Substitutions in a minibinder against a Rhodococcus DUF3846 protein

The target was a DUF3846 domain-containing protein from Rhodococcus, possibly a single domain of it, and the binder was a helical protein of 71 residues. All structures and effects described here came from computation, and none from experiment.

Target sequence: MKKIRCIVIPADLEVEVDTLEFFEGDLSAMQGLVGGLVQAVDLEQQKATLWFNESGKIEHLPKNQRATMELWSSDSRWRFQDFVAGNAFITGLADEDGASTSVPQELVDLMLSTAKYRAEVTTLNDEDSWSGNNLVFDNYWDASHSVLELASRWQLVKEVRIVAA

Starting binder: QDVLDQLDAVLDFFGPDDFDDEVFEQVLGDEDFLEELFGNPDLPERFPDHPGFLERLQRFYEKMLERERRQ

Modelled complex:
């Protein structure tokens, strides 16, 4: 049996984001984390998978603003189209056999071990260059909120990301 | 107005003082957007605290149009 590491993102903003380990393939542990049957969405930009309750909206679980912003930042197809309800967690992408892997260490370091953040965008004018100003945030989620506010109102935005300042 | 709201969002995120010609090109360098923006009669009233920024953006737009006429 193989332990894997995930990032847990509670829906309650008063509860901090943190890491947790569980045994790969332990469906009961995964379902316990989200409070029901799990749904998975890959976060291609971060090479990770976001997990949440598949019936969370039907069960009227509280909106998970932090997990929703993470989904919207990573995958423009979801951006402003849907949201995550209830507690969520992030693993690495499944391997060739479909087994879950540990969340990438660089994402853990970014979310939990970084003091200052910047937000950056690409635009339709230059999809290969990232632009940000010198605004610096103390909180990953404030940076994410700021850049998603821009994306919701500025149609030239293509991709967004949060980086260490 | 939709274009005015878009410019407001850009200025909230980037700040008017952070724009040089390269940033104008990358962030606001869309001819259709700039044409609609500068054709909007409410533009000066919506951004009364940024007349210098609007003047710089207008000069950038004029340079963009001049480049295209030469082609």
């Amino acid at each position: 049996m193989k332990k894997i590491r995930c990032i847990v993102i509670p829906a309650d903003l008063e509860v901090e984001v943190d890491t947790l380990e569980f045994f790969e393939g332990d469906l009961s542990a995964m379902q316990g984390l989200v409070g029901g049957l799990v749904q998975a969405v890959d976060l291609e930009q971060q090479k990770a998978t976001l997990w949440f309750n598949e019936s969370g909206k039907i069960e009227h679980l509280p909106k998970n603003q932090r997990a929703t912003m993470e989904l919207w930042s990573s995958d423009s197809r979801w951006r402003f189209q849907d949201f995550v309800a209830g507690n969520a967690f992030i693993t690495g992408l499944a391997d060739e056999d479909g087994a879950s892997t540990s969340v990438p260490q660089e994402l853990v370091d970014l979310m939990l071990s970084t003091a200052k953040y910047r937000a950056e965008v690409t635009t339709l004018n230059d999809e290969d260059s990232w632009s940000g100003n010198n605004l610096v945030f103390d909180n990953y989620w404030d940076a994410s909120h700021s850049v998603l506010e821009l994306a919701s109102r500025w149609q030239l935005v293509k991709e967004v990301r949060i980086v260490a300042a | 107005q939709d274009v005015l709201d878009q410019l407001d969002a850009v200025l909230d995120f980037f700040g008017p003082d952070d724009f040089d010609d390269e940033v104008f090109e990358q962030v606001l360098g869309d001819e259709d957007f700039l044409e609609e923006l500068f054709g909007n009669p409410d533009l000066p009233e919506r951004f009364p605290d940024h007349p210098g920024f609007l003047e710089r953006l207008q000069r950038f737009y004029e340079k963009m149009l001049e480049r295209e006429r030469r082609q």

The site comprised a target helix bearing Ser146, Val147, Leu150 and Arg153, the following loop from Trp154 to Leu156, and a strand and loop running from Ala119 to Asn133. The binder's first helix lay against Arg153, Trp154 and the hydrophobic side chains nearby, while its second hydrogen-bonded around Thr123 and Asn125. Throughout, residues numbered above 100 are the target's and the rest are the binder's.

1. Serine in place of Asp5, glutamate for Gln6, threonine for Val10 and arginine for Asp12 seemed to hurt predicted binding badly. The design could not be placed reliably on the target. Asp5 and Asp12 had formed salt bridges with Arg153, so removing both acids and bringing in a positive charge was a plausible cause.

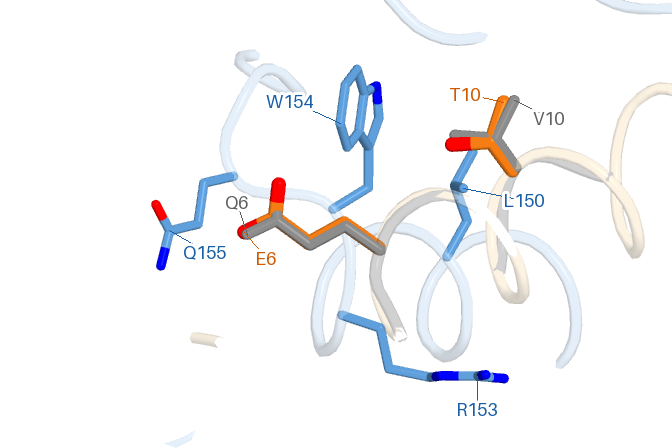
Glu6 and Thr10, laid onto the parent's pose near Arg153, Trp154 and Gln155, with old side chains gray, new ones orange and target residues blue. In every panel, a dashed line is a polar contact in that particular model; a bond that most other predictions lack is treated as absent in the text.

2. Predicted affinity with serine in place of Val10, phenylalanine for Asp18 and leucine for Asp30 stood far below that of the parent sequence. No dependable pose emerged. Val10 had packed against Trp154, and a small, polar serine was probably a poor partner for that ring.

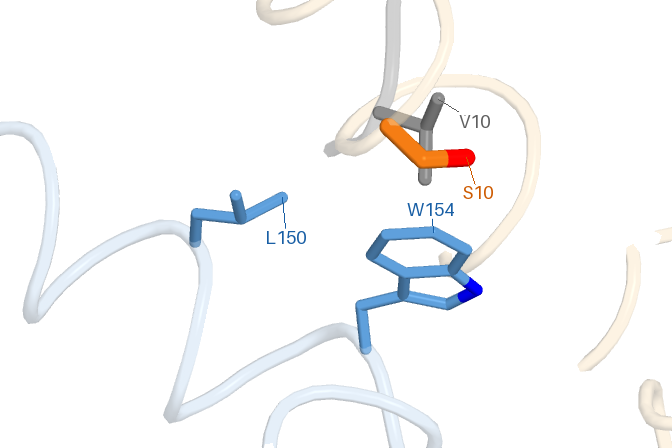
Serine in place of Val10, beside Leu150 and Trp154.

3. With tryptophan in place of Asp12 and leucine for Gly29, the binder was predicted to underperform the parent sequence. Its position was uncertain. Tryptophan could not replace the salt bridge to Arg153, and leucine may have strained the loop where the Gly29 backbone had bonded to Asn125.

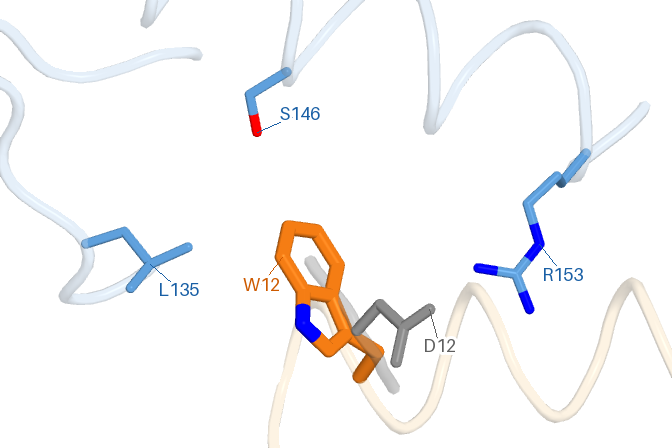
Tryptophan in place of Asp12, with Leu135, Ser146 and Arg153.

4. The design with alanine in place of Gln6, phenylalanine for Gln26, isoleucine for Val27 and asparagine for Asp30 was judged a weaker binder in the calculation. Gln6 had bonded to the Gln155 backbone, and Gln26 to Ser129 and Ser131. Neither replacement side chain could do so, but without a reliable pose the blame could not be assigned.

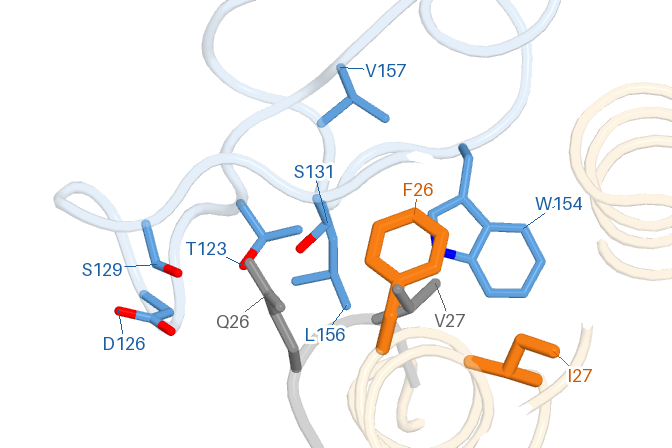
Phe26 and Ile27, with Thr123, Asp126, Ser131 and Trp154.

5. Leucine in place of Asp5, Val10 and Glu25, together with tyrosine for Phe13, appeared to weaken predicted binding greatly. No trustworthy complex resulted. Phe13 had sat among Ala119, Ser146, Val147 and Leu150, a largely nonpolar pocket that may have resisted a hydroxyl, though the Asp5 salt bridge was also removed.

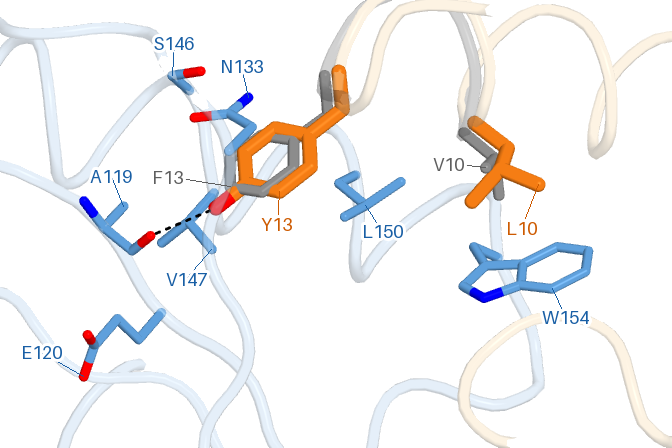
Tyr13 and Leu10, with Ala119, Val147, Leu150 and Trp154.

6. Computed affinity with isoleucine in place of Val10 and tyrosine for both Asp30 and Phe33 was about level with that of the parent sequence, which was retained. Ile10 still packed on Trp154, but Tyr30 left Leu156, Tyr33 made no lasting contact, and backbone bonds to Thr123 and Asn125 disappeared. New packing of Phe14 on Leu150 and Gln26 on Trp154 may have compensated.

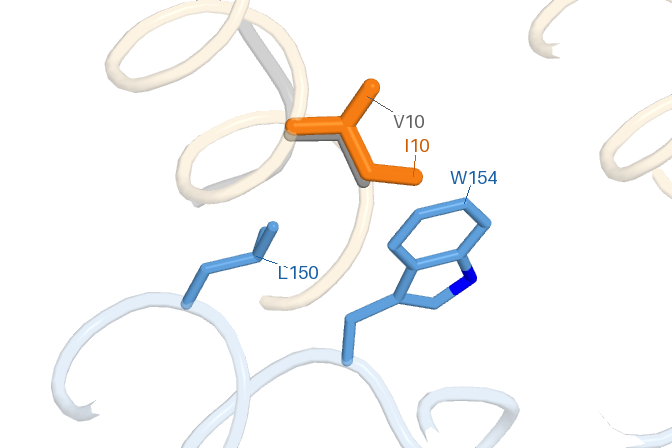
Isoleucine in place of Val10, beside Leu150 and Trp154.

7. Given glutamate in place of Asp8, threonine for Asp12, leucine for Phe13 and tyrosine for Phe14, the binder was predicted to fall far short of the parent sequence. It found no convincing pose. Leucine would fill less of the Phe13 pocket, and threonine could not form a salt bridge with Arg153.

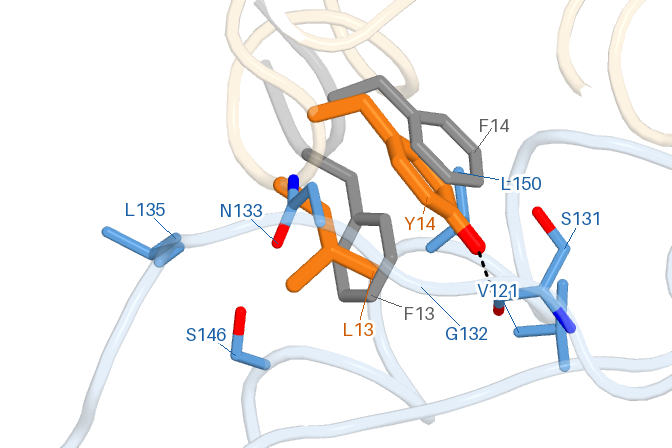
Leu13 and Tyr14, with Ser131, Asn133, Ser146 and Leu150.

8. The design with arginine in place of Gln1, glutamate for Asp12, tryptophan for Phe13 and asparagine for Asp30 was predicted to bind better, and became the parent sequence. Trp13 kept the packing on Ala119, Val147 and Leu150, extended it to Gly132 and Asn133, and hydrogen-bonded to Ser146. Indole seemed to suit a hydrophobic pocket with a polar edge. Glu12 preserved the Arg153 salt bridge, Asn30 stayed on Leu156 and Arg1 reached Gln155, so the credit could not go to tryptophan alone.

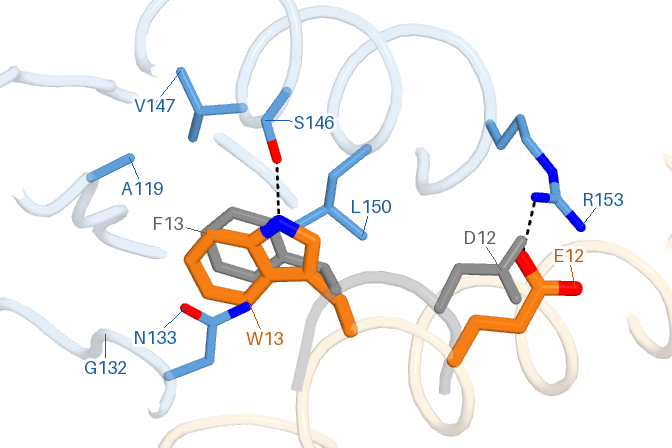
Trp13 and Glu12, with Ala119, Asn133, Ser146, Leu150 and Arg153.

9. Phenylalanine in place of Arg1 and Val10, with valine for Ala9 and Glu12, seemed to damage predicted binding severely. The pose became unreliable. The Glu12 salt bridge was removed, and the bulkier residues at positions 9 and 10 may have crowded Arg153 and Trp154.

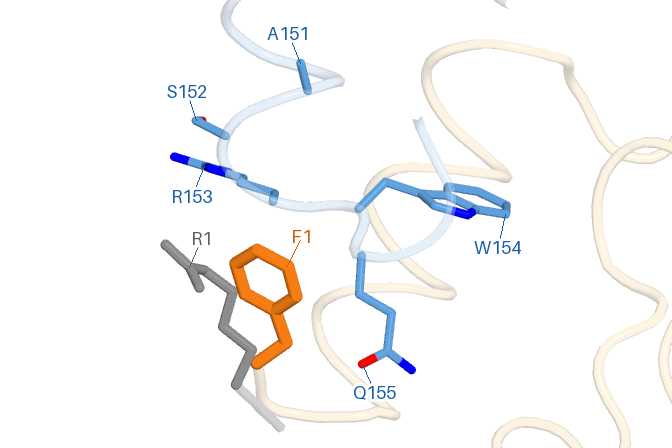
Phenylalanine in place of Arg1, near Arg153, Trp154 and Gln155.

10. Expected affinity with tryptophan in place of Arg1 and Asn30, tyrosine for Phe14 and alanine for Phe33 stood below that of the parent sequence. Tyr14 hydrogen-bonded to Ser131 and stayed against Trp154. However, neither new tryptophan settled on the target, positions 30 and 33 both let go of Leu156, and Gln26 lost its bonds to Thr123, Asn125 and Ser131.

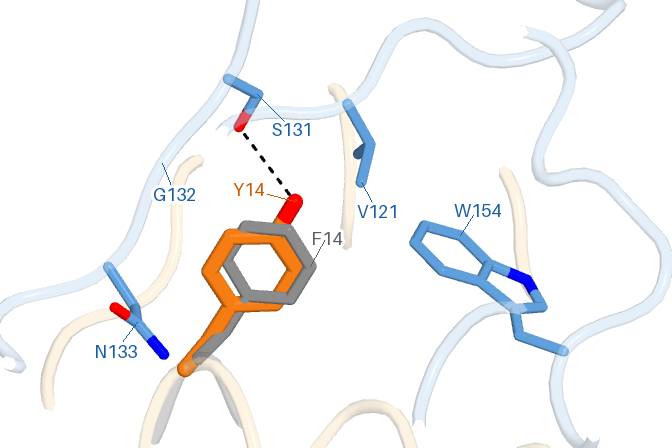
Tyrosine in place of Phe14, with Ser131, Gly132 and Trp154.

11. With histidine in place of Arg1 and proline for Leu28, the modelled binder underperformed the parent sequence. His1 traded Gln155 for packing on Arg153 and a bond to the Ser152 backbone. Pro28, like the leucine, only grazed Asn125, but proline may have distorted the second helix. Phe14 lost contact with Gly132, and Phe33 with Leu156.

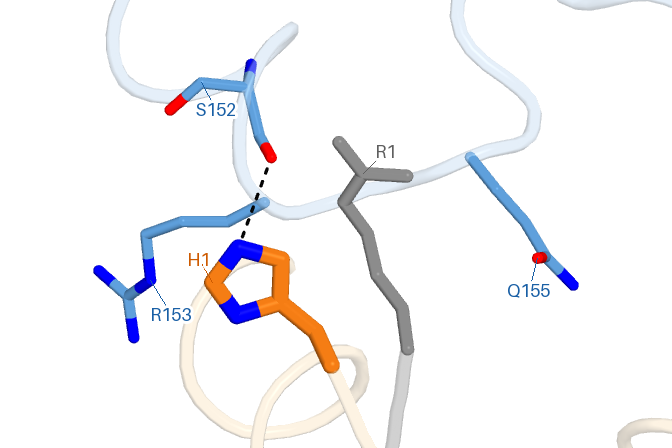
Histidine in place of Arg1, with Ser152, Arg153 and Gln155.

12. The design with isoleucine in place of Val10 and aspartate for both Glu12 and Asn30 was judged worse in predicted binding. Ile10 and Asp12 kept their partners, Trp154 and Arg153. Asp30 slipped off Leu156, and Gln26 lost its backbone bonds to Thr123 and Asn125. Aspartate had touched Leu156 in the starting binder, so its charge alone was not a sufficient explanation.

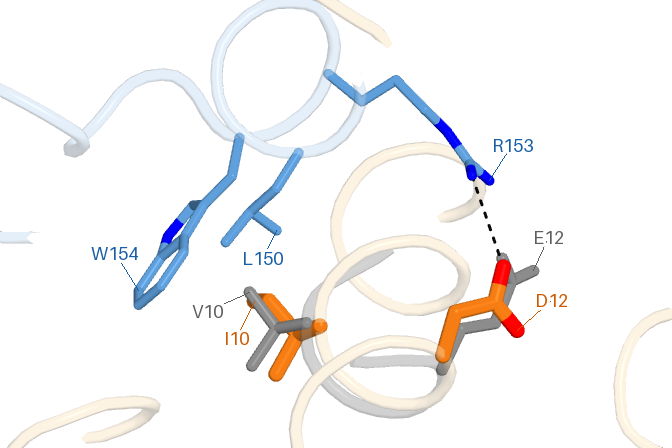
Ile10 and Asp12, with Leu150, Arg153 and Trp154.

13. Phenylalanine in place of Gln26, alanine for Val27 and arginine for Glu35 seemed to help predicted binding, and all were carried forward. Phe26 gave up the hydrogen bond to Ser131 but lay across Val121, Thr122, Thr123, Asp126 and Ser131, keeping the backbone bond to Thr123. Ala27 packed on Trp154 and bonded to it through the backbone, while Arg35 made no persistent contact. Phe26 had also appeared in design 4, beside isoleucine, so the ring may have needed a small neighbor, though other positions differed too.

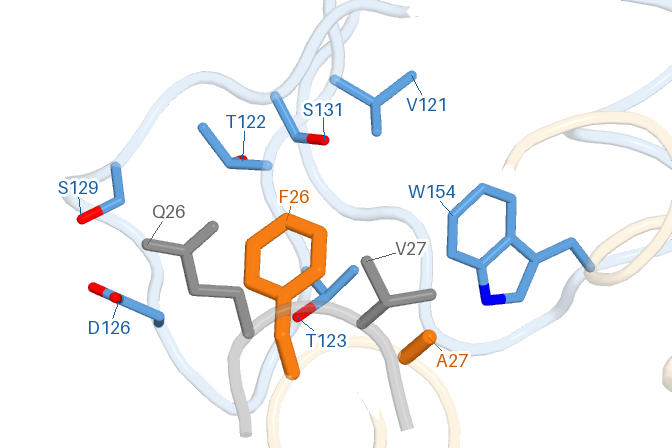
Phe26 and Ala27, with Val121, Thr123, Asp126, Ser131 and Trp154.

14. Predicted affinity with histidine in place of Phe26 and valine for Ala27 dropped below that of the parent sequence. His26 held the Thr123 backbone bond and touched Asp126 and Ser129, but no longer covered Val121 or Thr122. Val27 still packed on Trp154, with its backbone bond switched to Asn125. The smaller, more polar ring probably buried the strand less well.

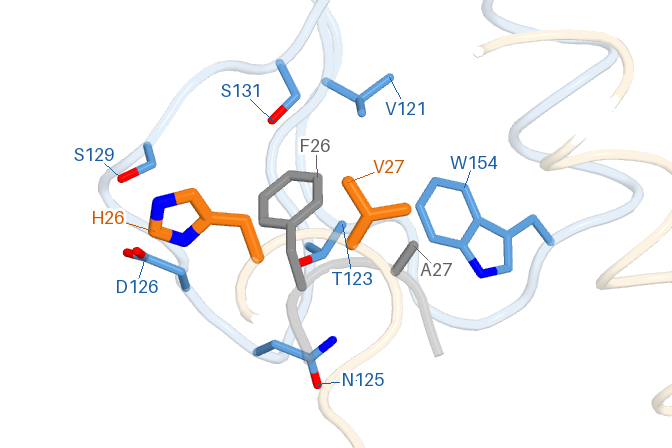
His26 and Val27, with Val121, Thr123, Asn125 and Trp154.

15. With glutamate in place of Asp8, isoleucine for Val10 and alanine for Glu12, the binder was predicted to trail the parent sequence by a wide margin. Ala12 lost both the Arg153 salt bridge and packing on Leu150, and Trp13 withdrew from Glu120 and Trp154. Ile10 stayed on Trp154 and Glu8 gained a salt bridge to Arg153, which suggested that an acid at position 8 could not stand in for one at 12.

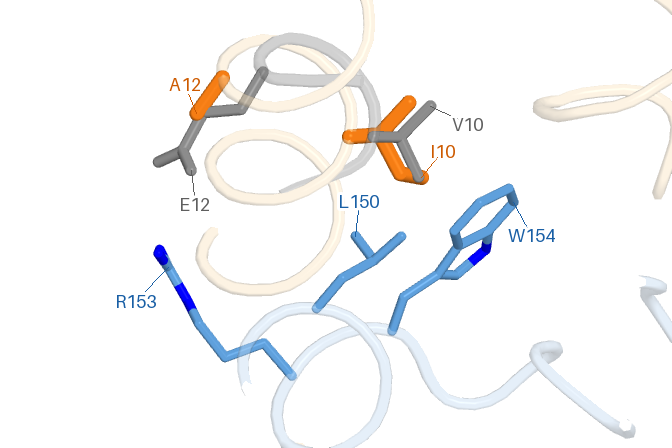
Ala12 and Ile10, with Leu150, Arg153 and Trp154.

16. The design with lysine in place of Trp13, histidine for Glu25, methionine for Ala27 and threonine for Gly29 was computed to bind far worse. It had no reliable placement. Lysine would put a charge among Ala119, Val147 and Leu150, and methionine may have been too long for the spot against Trp154.

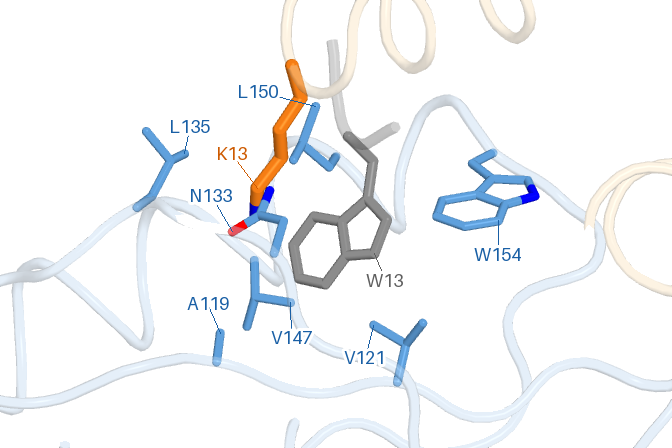
Lys13, laid onto the parent's pose, with Ala119, Val147 and Leu150.

17. Tyrosine in place of Phe14 and leucine for Val23 appeared to improve predicted binding, giving a new parent sequence. Tyr14 kept the packing on Trp154 and added a hydrogen bond to Ser131, and Phe26 gained a backbone bond to Asn125. Leu23, like the valine, had no stable contact, so the hydroxyl was the likelier contributor. The same Ser131 bond had formed in design 10, where other losses presumably outweighed it.

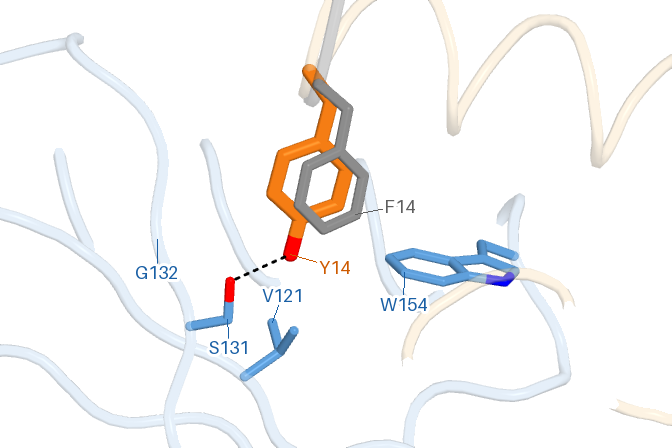
Tyrosine in place of Phe14, with Val121, Ser131 and Trp154.

18. Computed affinity with methionine in place of Arg1, histidine for Trp13 and arginine for both Glu25 and Ala27 stood far below that of the parent sequence. No credible pose remained. Histidine would offer the pocket much less hydrophobic surface, and arginine at 27 may have crowded Trp154.

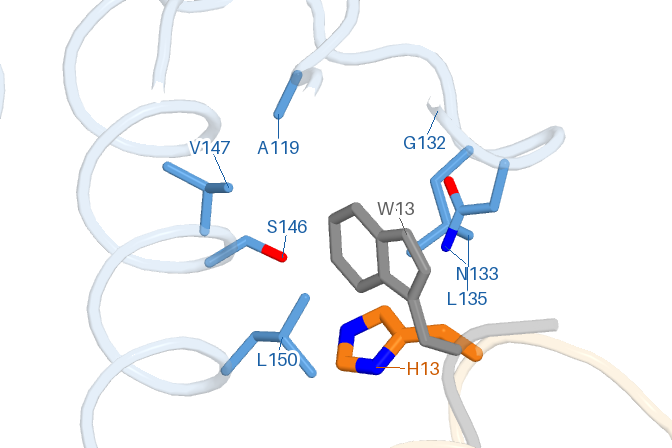
His13, laid onto the parent's pose, with Ala119, Asn133, Val147 and Leu150.

Design 17 was the best overall, with a confidently modelled interface and predicted binding far better than at the start. It carried Arg1, Glu12, Trp13, Tyr14, Leu23, Phe26, Ala27, Asn30 and Arg35.

Final binder: RDVLDQLDAVLEWYGPDDFDDELFEFALGNEDFLRELFGNPDLPERFPDHPGFLERLQRFYEKMLERERRQ

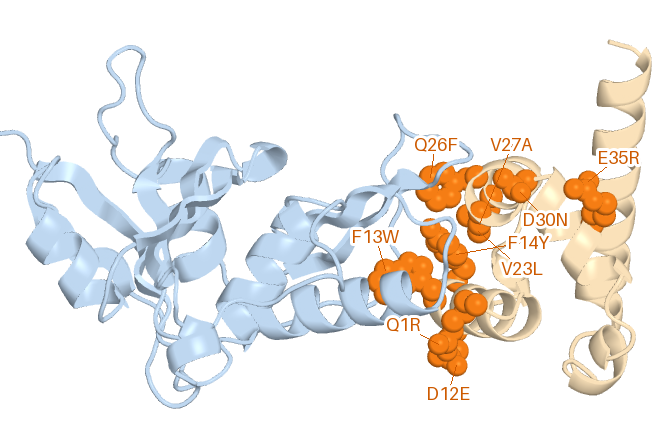
The final complex, with the target pale blue, the binder pale orange and side chains that differ from the start as orange spheres.

The predictions favored aromatic side chains at three binder positions: tryptophan at 13 in the pocket of Ala119, Val147 and Leu150, tyrosine at 14 between Ser131 and Trp154, and phenylalanine at 26 across Val121 to Thr123. They also favored an acid at 12 for Arg153, and compact nonpolar residues against Trp154, namely Val10 and Ala27. Gln6 and Arg1 engaged Gln155, while Asn30 and Phe33 covered Leu156. Because substitutions always came in groups, each preference remained an inference. The predictions argued against removing the acid at 12, putting a smaller or charged residue at 13, using polar or bulky residues at 10, lengthening the side chain at 27, and introducing proline at 28.